The target is an NAD(P)H-dependent FMN reductase from Bacillota.

Target sequence: MNILFVVGSIRKASYNQIIANYLMEKYKDEYNIRQTDISSIPIFSEDIEKENWPMVDKAREDVEWADGIVLVTPENNYSVPAVLKNYLDWCSRGNRVYTNKPVMITGGSTGHWGTIRSQGHLRQIMRSNGLQSIVVPRIEVYFPKIQDSIEDGKLLEDKAKSLIKGFEKFTDYIKKNEI

Starting binder sequence: SKLEKMEKIVEKLEKTLAEIEELLEEGLNSKNSKKIEKLIEKAYDYLLEFWRIYDDDDDDDDDDDEEIVKAYDTLMELFAALLALESIFMEAKQ

Backbone model:
Amino acid sequence: MNILFVVGSIRKASYNQIIANYLMEKYKDEYNIRQTDISSIPIFSEDIEKENWPMVDKAREDVEWADGIVLVTPENNYSVPAVLKNYLDWCSRGNRVYTNKPVMITGGSTGHWGTIRSQGHLRQIMRSNGLQSIVVPRIEVYFPKIQDSIEDGKLLEDKAKSLIKGFEKFTDYIKKNEI
Amino acid sequence: SKLEKMEKIVEKLEKTLAEIEELLEEGLNSKNSKKIEKLIEKAYDYLLEFWRIYDDDDDDDDDDDEEIVKAYDTLMELFAALLALESIFMEAKQ
Repeated sequence: MNILFVVGSIRKASYNQIIANYLMEKYKDEYNIRQTDISSIPIFSEDIEKENWPMVDKAREDVEWADGIVLVTPENNYSVPAVLKNYLDWCSRGNRVYTNKPVMITGGSTGHWGTIRSQGHLRQIMRSNGLQSIVVPRIEVYFPKIQDSIEDGKLLEDKAKSLIKGFEKFTDYIKKNEI
Repeated sequence: SKLEKMEKIVEKLEKTLAEIEELLEEGLNSKNSKKIEKLIEKAYDYLLEFWRIYDDDDDDDDDDDEEIVKAYDTLMELFAALLALESIFMEAKQ
């Protein structure tokens, strides 16, 4: 089973990267795991869409390779970060690689709500005509005050119960719906 | 019980959204705008509490329990409604 991680931040030491790292490290011997680098993807424009962009090609290839995608989103201005939205805009063009791909959404913030608005908006985006992904139902994982769940740059085991449970529901969904 | 706690939160959230909607229908002023802001924050707190309660238990049968699934799906409808009401409120403040 091939699992792709996409973190909606270009900062290496982001809290949302730490969430992703927890799952990738925990399940590295069980699944084939990749993470897409969104930091080098140019800002989308129809003027440049048909030019050669190896990093965009790689991002699309990663989605094609994946049996499921975990999107780990921060929240900027109540919504999806610009870098994550830009990646998705590129993926919605040409071959629509997200079509019927199972998706899990999670995220954390230092504030009180743990990216709840961003995740709500992202769910709608992932169901748009250009993406048409399958946001797996009843997987809602939020990390309010994420700094309180992190020690020495790692997510604490006792704070990861919802994340583990959500991810195992996600992979179980993929196994049951492999056709 | 877990289901009773989840159903109580769904009920509280429904009442909170209904109150936001009533205040929006009255038209905005400085007094009811502050009240709506507090109600929106309270609604998000109910959502987080519901998911914490749902996840507090290692029971793998939750997706097979018809009443638990119904409560969860109802909550997700209320979440969509909250996002819409917040958008309406933010537009009306402009």

All structures and effects on binding described here were computed, and none was measured in an experiment.

## Mutant 1: Glu41 to leucine

With leucine in place of the binder's Glu41, predicted binding held steady. Both side chains, in the second helix, lay against the target's Trp113. A fully hydrophobic residue might seem a better partner for that ring, but it offered no evident advantage, and Glu41 stayed.

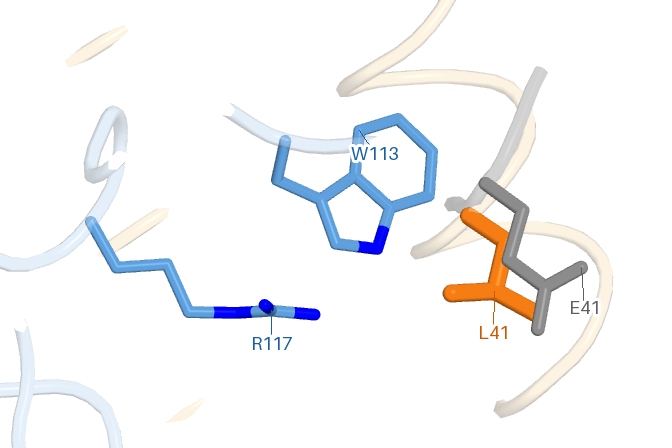
Leucine in place of Glu41 near the target's Trp113 and Arg117, with the old side chain gray, the new one orange and target residues blue. The close-ups each come from a single predicted structure, whose polar contacts are dashed; the description keeps to bonds found in a majority of the models.

## Mutant 2: Glu86 to glutamine

Taken on its own, glutamine in place of Glu86 appeared neutral for predicted binding. This third-helix glutamate had formed a salt bridge with the target's Arg117, whereas the uncharged glutamine only grazed Arg117 and Tyr78. The bridge may have mattered little, or new hydrogen bonds from the binder's Tyr72 may have compensated. Glu86 was retained.

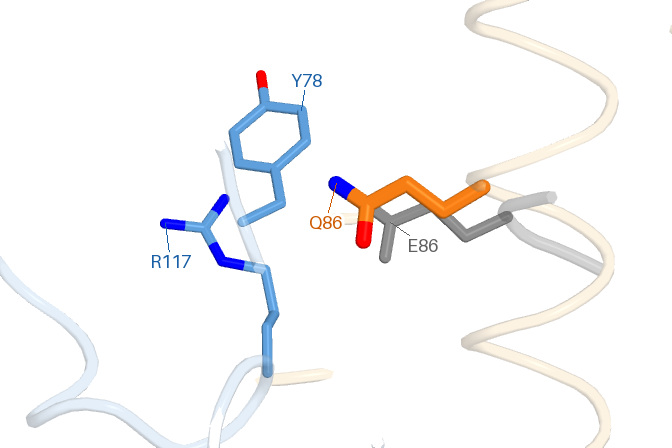
Glutamine in place of Glu86, with the target's Tyr78 and Arg117.

## Mutant 3: Glu41 to aspartate

With aspartate in place of Glu41, the modelled complex formed about as readily as before. The shorter acid still reached the target's Trp113. Together with the leucine result, this suggested a position tolerant in both length and charge. The parent sequence was unchanged.

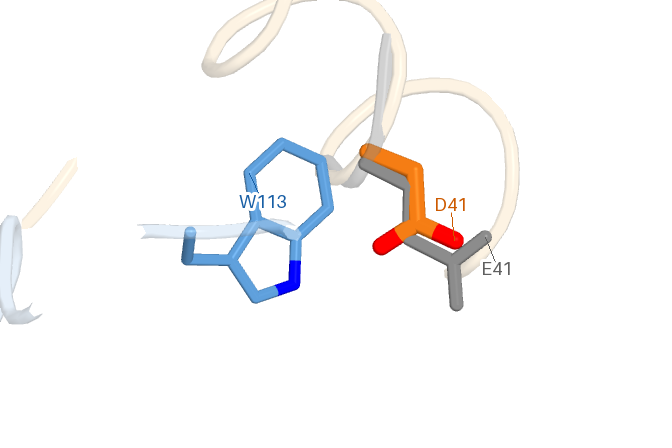
Aspartate in place of Glu41, with the target's Trp113.

## Mutant 4: Asp45 to methionine

The complex bearing methionine in place of Asp45 was predicted to be looser than that of the parent sequence. From the second helix, aspartate had hydrogen-bonded to the target's His112, while methionine rested on Trp113 instead. Nonpolar contact apparently failed to repay the loss, although polar links from the binder's Tyr54 and Asp73 also disappeared. Asp45 stayed.

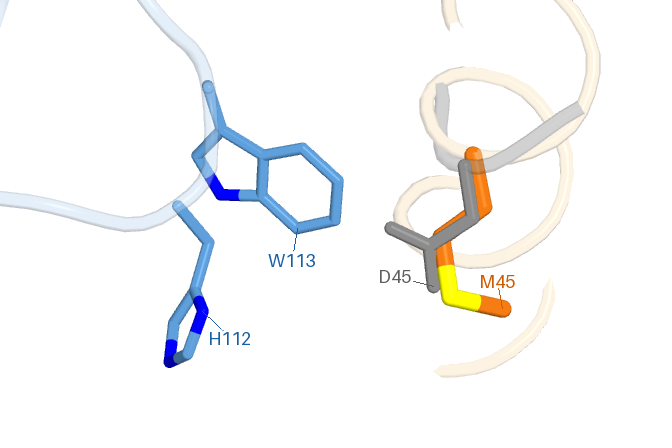
Methionine in place of Asp45, with the target's His112 and Trp113.

## Mutant 5: Asp57 to glutamate

The mutant with glutamate in place of Asp57 was predicted to bind about equally well. This loop residue exchanged a backbone hydrogen bond to the target's Lys165 for packing and a salt bridge with Lys161. Trading one polar link for another seemingly left the balance even, and the replacement was not kept.

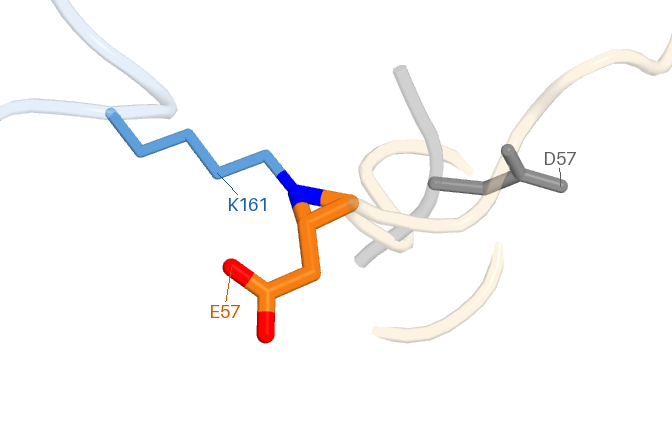
Glutamate in place of Asp57, with the target's Lys161.

## Mutant 6: Tyr44 to histidine

Predicted binding worsened sharply with histidine in place of Tyr44. The tyrosine, in the second helix, had spanned the target's Trp113, Ile116 and Arg117. The mutant could not be placed reliably on the target, so its contacts are unknown, but a smaller, more polar ring may have covered this patch poorly. Tyr44 remained.

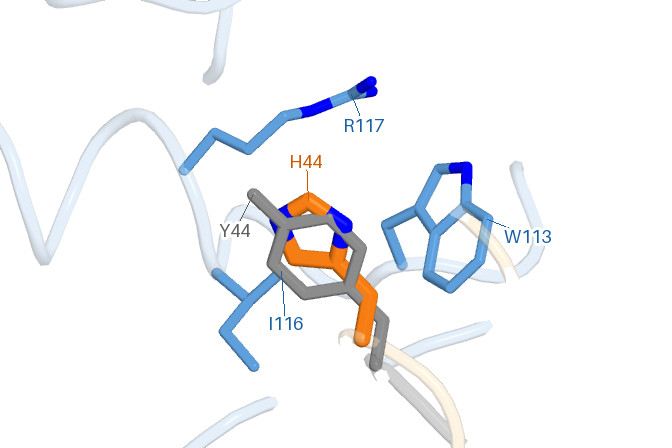
Histidine in place of Tyr44, with the target's Trp113, Ile116 and Arg117.

## Mutant 7: Leu83 to valine

Valine in place of Leu83 appeared to disfavor binding in the model. Leucine had reached from the third helix to the target's Arg117 and Gly120, whereas valine made no lasting contact. Glycine has no side chain to meet a partner halfway, so valine was probably too short. Leu83 was retained.

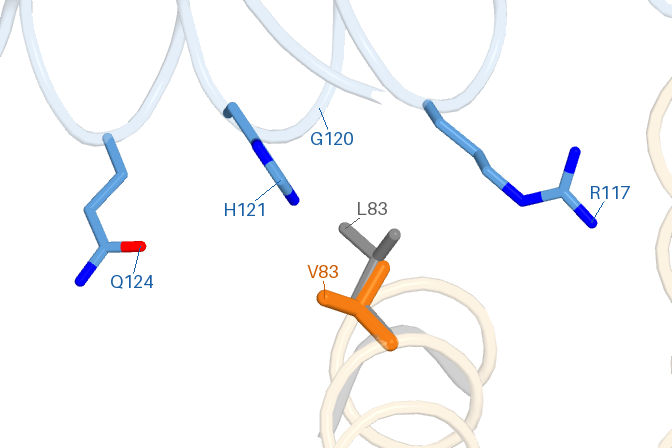
Valine in place of Leu83, with the target's Arg117, Gly120, His121 and Gln124.

## Mutant 8: Asp63 to glutamate

With glutamate in place of Asp63, the complex was predicted to form about as readily. The loop acid kept its salt bridge to the target's Lys169 and switched its other partner from Arg138 to Lys165. These basic residues seemed interchangeable as partners, and the parent sequence stood.

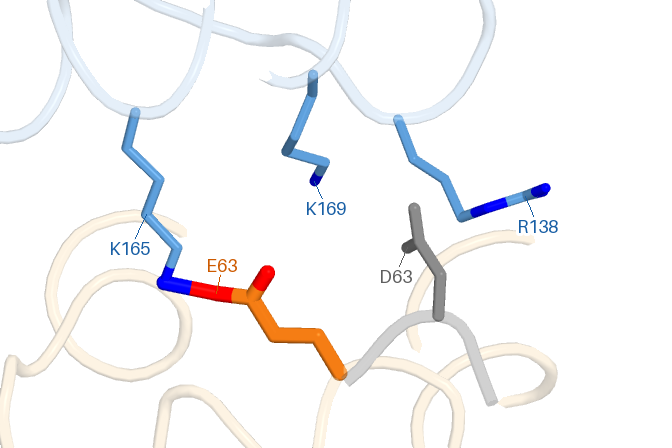
Glutamate in place of Asp63, with the target's Arg138, Lys165 and Lys169.

## Mutant 9: Met90 to phenylalanine

The complex bearing phenylalanine in place of Met90 was computed to be about as tight as that of the parent sequence. Either residue, late in the third helix, leaned on the target's Tyr78. Pairing two aromatic rings brought no apparent benefit, so Met90 stayed.

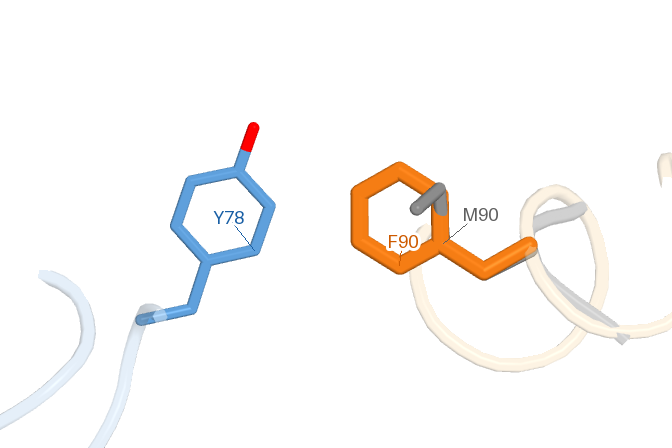
Phenylalanine in place of Met90, with the target's Tyr78.

## Mutant 10: Trp51 to phenylalanine

The mutant with phenylalanine in place of Trp51 was predicted to bind better. The smaller ring, in the second helix, kept contact with the target's Glu140 and Tyr142 but no longer touched Ile116. Losing a contact does not explain a gain, though phenylalanine may have fitted the space more comfortably. This mutant became the parent sequence.

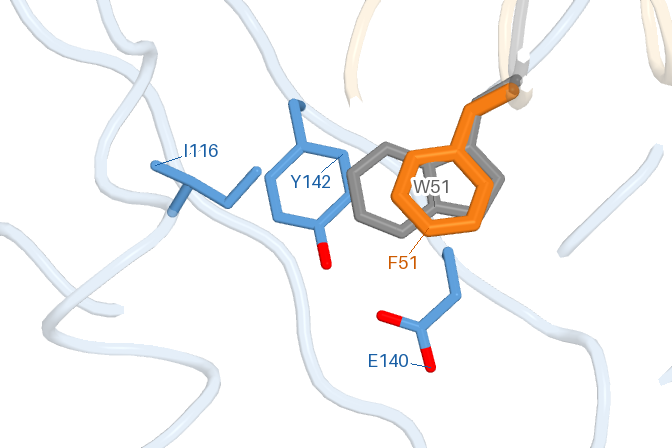
Phenylalanine in place of Trp51, with the target's Ile116, Glu140 and Tyr142.

## Mutant 11: Tyr54 to leucine

Predicted binding improved with leucine in place of Tyr54. This second-helix position gave up a hydrogen bond to the target's Lys169 and settled against Arg138, whose chain offers nonpolar surface despite its charged tip. The binder's Tyr72 also gained contact with the target's Pro137 and a hydrogen bond to the Arg138 backbone. Closer packing plausibly outweighed the lost bond, and Leu54 joined Phe51 in the parent sequence.

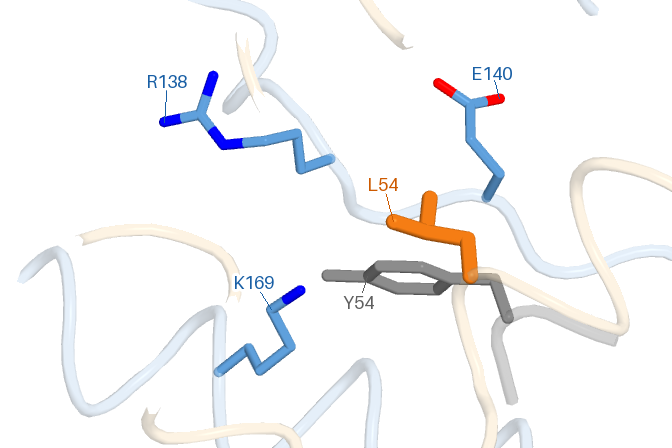
Leucine in place of Tyr54, with the target's Arg138, Glu140 and Lys169.

## Mutant 12: Asp55 to methionine

Taken on its own, methionine in place of Asp55 appeared to favor binding in the model. At the end of the second helix, aspartate had hydrogen-bonded to the target's Ser162 and, through backbone, to Lys165. Methionine instead nestled against Ile139, Glu140, Ser162 and Lys165, while the binder's Leu54 took up a backbone bond to Lys165. The long, flexible side chain probably filled space that aspartate could not, and it also removed a negative charge near the target's Glu140. Met55 was carried forward.

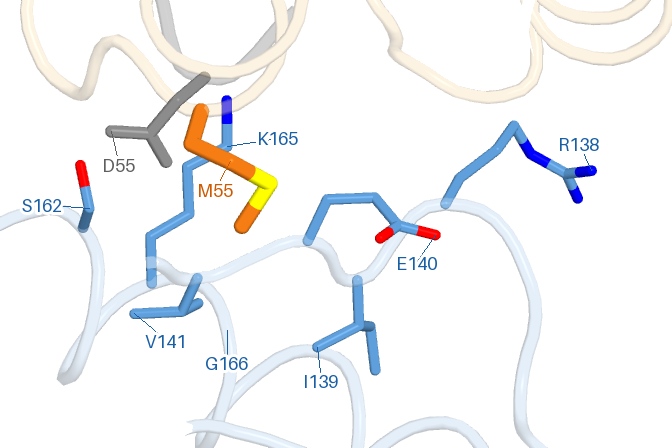
Methionine in place of Asp55, with target residues including Ile139, Glu140, Ser162 and Lys165.

## Mutant 13: Phe51 to tyrosine

With tyrosine in place of Phe51, the modelled complex formed far less readily. Tyrosine touched the target's Ile116, Glu140 and Tyr142, as tryptophan once had, but the binder's Met76 lost contact with the target's Arg123 and Glu140, and Leu83 with Arg117. The added hydroxyl may have crowded the site and disturbed the third helix, consistent with phenylalanine also outperforming the bulkier tryptophan. Phe51 stayed.

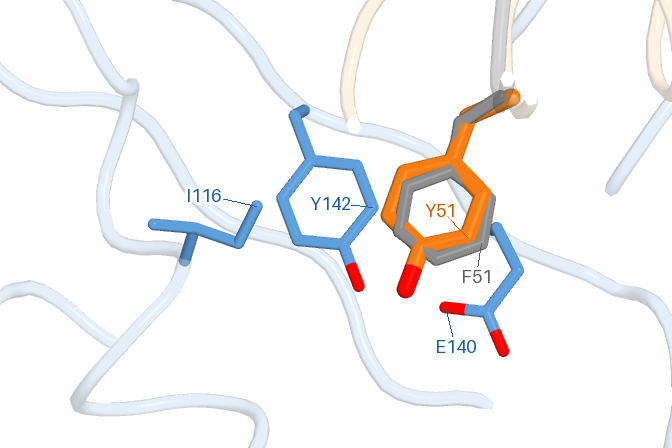
Tyrosine in place of Phe51, with the target's Ile116, Glu140 and Tyr142.

## Mutant 14: Glu25 to arginine

The complex bearing arginine in place of Glu25 was predicted to differ little in strength from that of the parent sequence. Neither side chain, in the first helix, made persistent contact with the target, which likely explains why even a charge reversal passed unnoticed. Glu25 was retained.

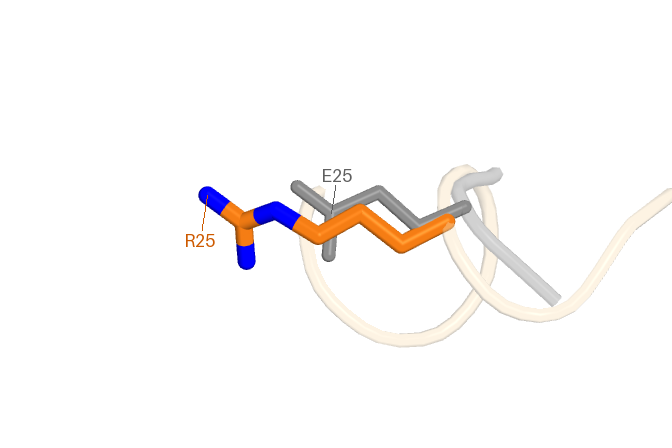
Arginine in place of Glu25, with no target residue near enough to be drawn.

## Mutant 15: Tyr44 to arginine

The mutant with arginine in place of Tyr44 was predicted to bind worse. Arginine lay against the target's His112 and Trp113, abandoning Ile116 and Arg117, and the binder's Glu41, Asp45 and Leu48 came away from Trp113. Like the histidine result, this suggested that the patch needed a broad, largely nonpolar ring. Tyr44 stayed.

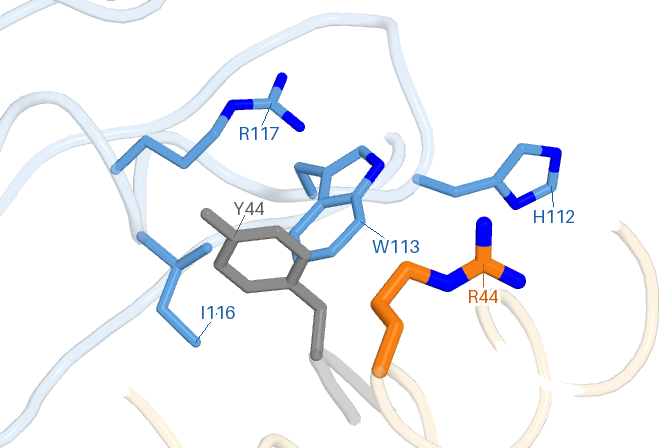
Arginine in place of Tyr44, with the target's His112, Trp113, Ile116 and Arg117.

## Mutant 16: Phe79 to isoleucine

Predicted binding worsened greatly with isoleucine in place of Phe79. The third-helix ring had covered the target's Ile116 and Gly120. Isoleucine made no consistent contact, and the binder's Leu48 also lost Ile116. As at position 83, hydrophobicity without reach seemed insufficient. Phe79 remained.

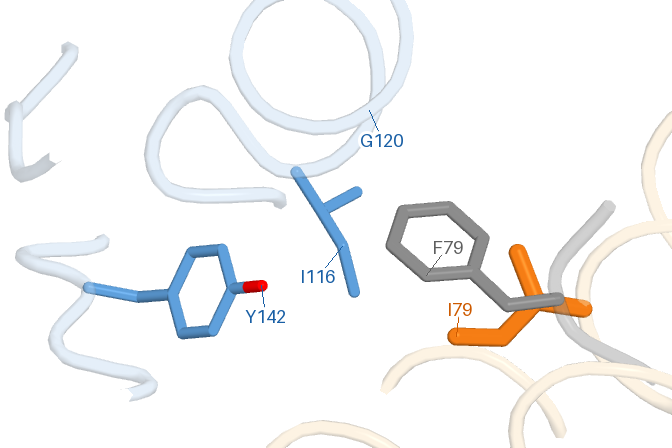
Isoleucine in place of Phe79, with the target's Ile116, Gly120 and Tyr142.

## Mutant 17: Val69 to isoleucine

Isoleucine in place of Val69 appeared neutral for predicted binding. Both side chains, in the third helix, rested on the target's Arg138. Salt bridges from the binder's loop rearranged, but the extra carbon brought no evident gain, and Val69 stayed.

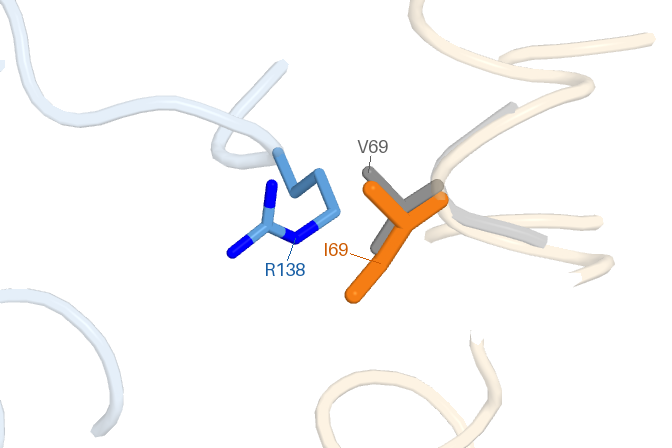
Isoleucine in place of Val69, with the target's Arg138.

## The final design and the target's preferences

The best design combined phenylalanine in place of Trp51, leucine in place of Tyr54 and methionine in place of Asp55. It was predicted to bind far better than the starting binder, with a confidently modelled interface.

Final binder sequence: SKLEKMEKIVEKLEKTLAEIEELLEEGLNSKNSKKIEKLIEKAYDYLLEFFRILMDDDDDDDDDDEEIVKAYDTLMELFAALLALESIFMEAKQ

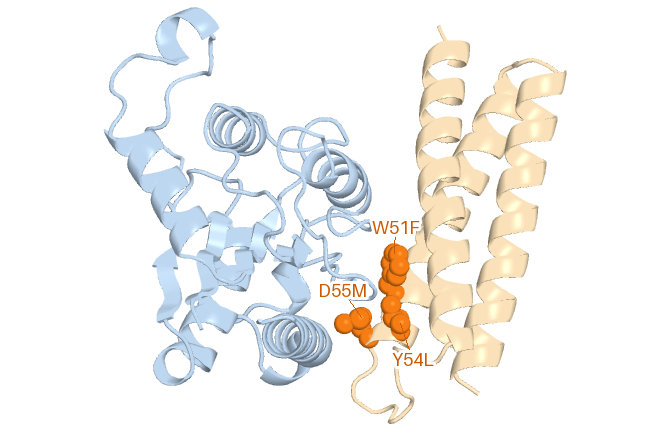
The final complex, with the target pale blue, the binder pale orange and the replaced side chains as orange spheres.

The predictions favored large, mostly nonpolar side chains over the target surface from Trp113 to Gly120, supplied by the binder's Tyr44, Phe79 and Leu83. Beside the target's Glu140 and Tyr142, they favored phenylalanine at binder position 51. Leucine at 54 and methionine at 55 were preferred for packing along the target's Arg138 to Glu140, even at the cost of side-chain hydrogen bonds. Aspartate was preferred to methionine at 45, though its bond to the target's His112 was absent from the final model.

Binder positions 25, 41, 57, 63, 69, 86 and 90 tolerated the replacements tried, and individual salt bridges came and went with little predicted effect. The predictions argued against histidine or arginine at 44, shorter branched residues at 79 and 83, and rings larger or more polar than phenylalanine at 51.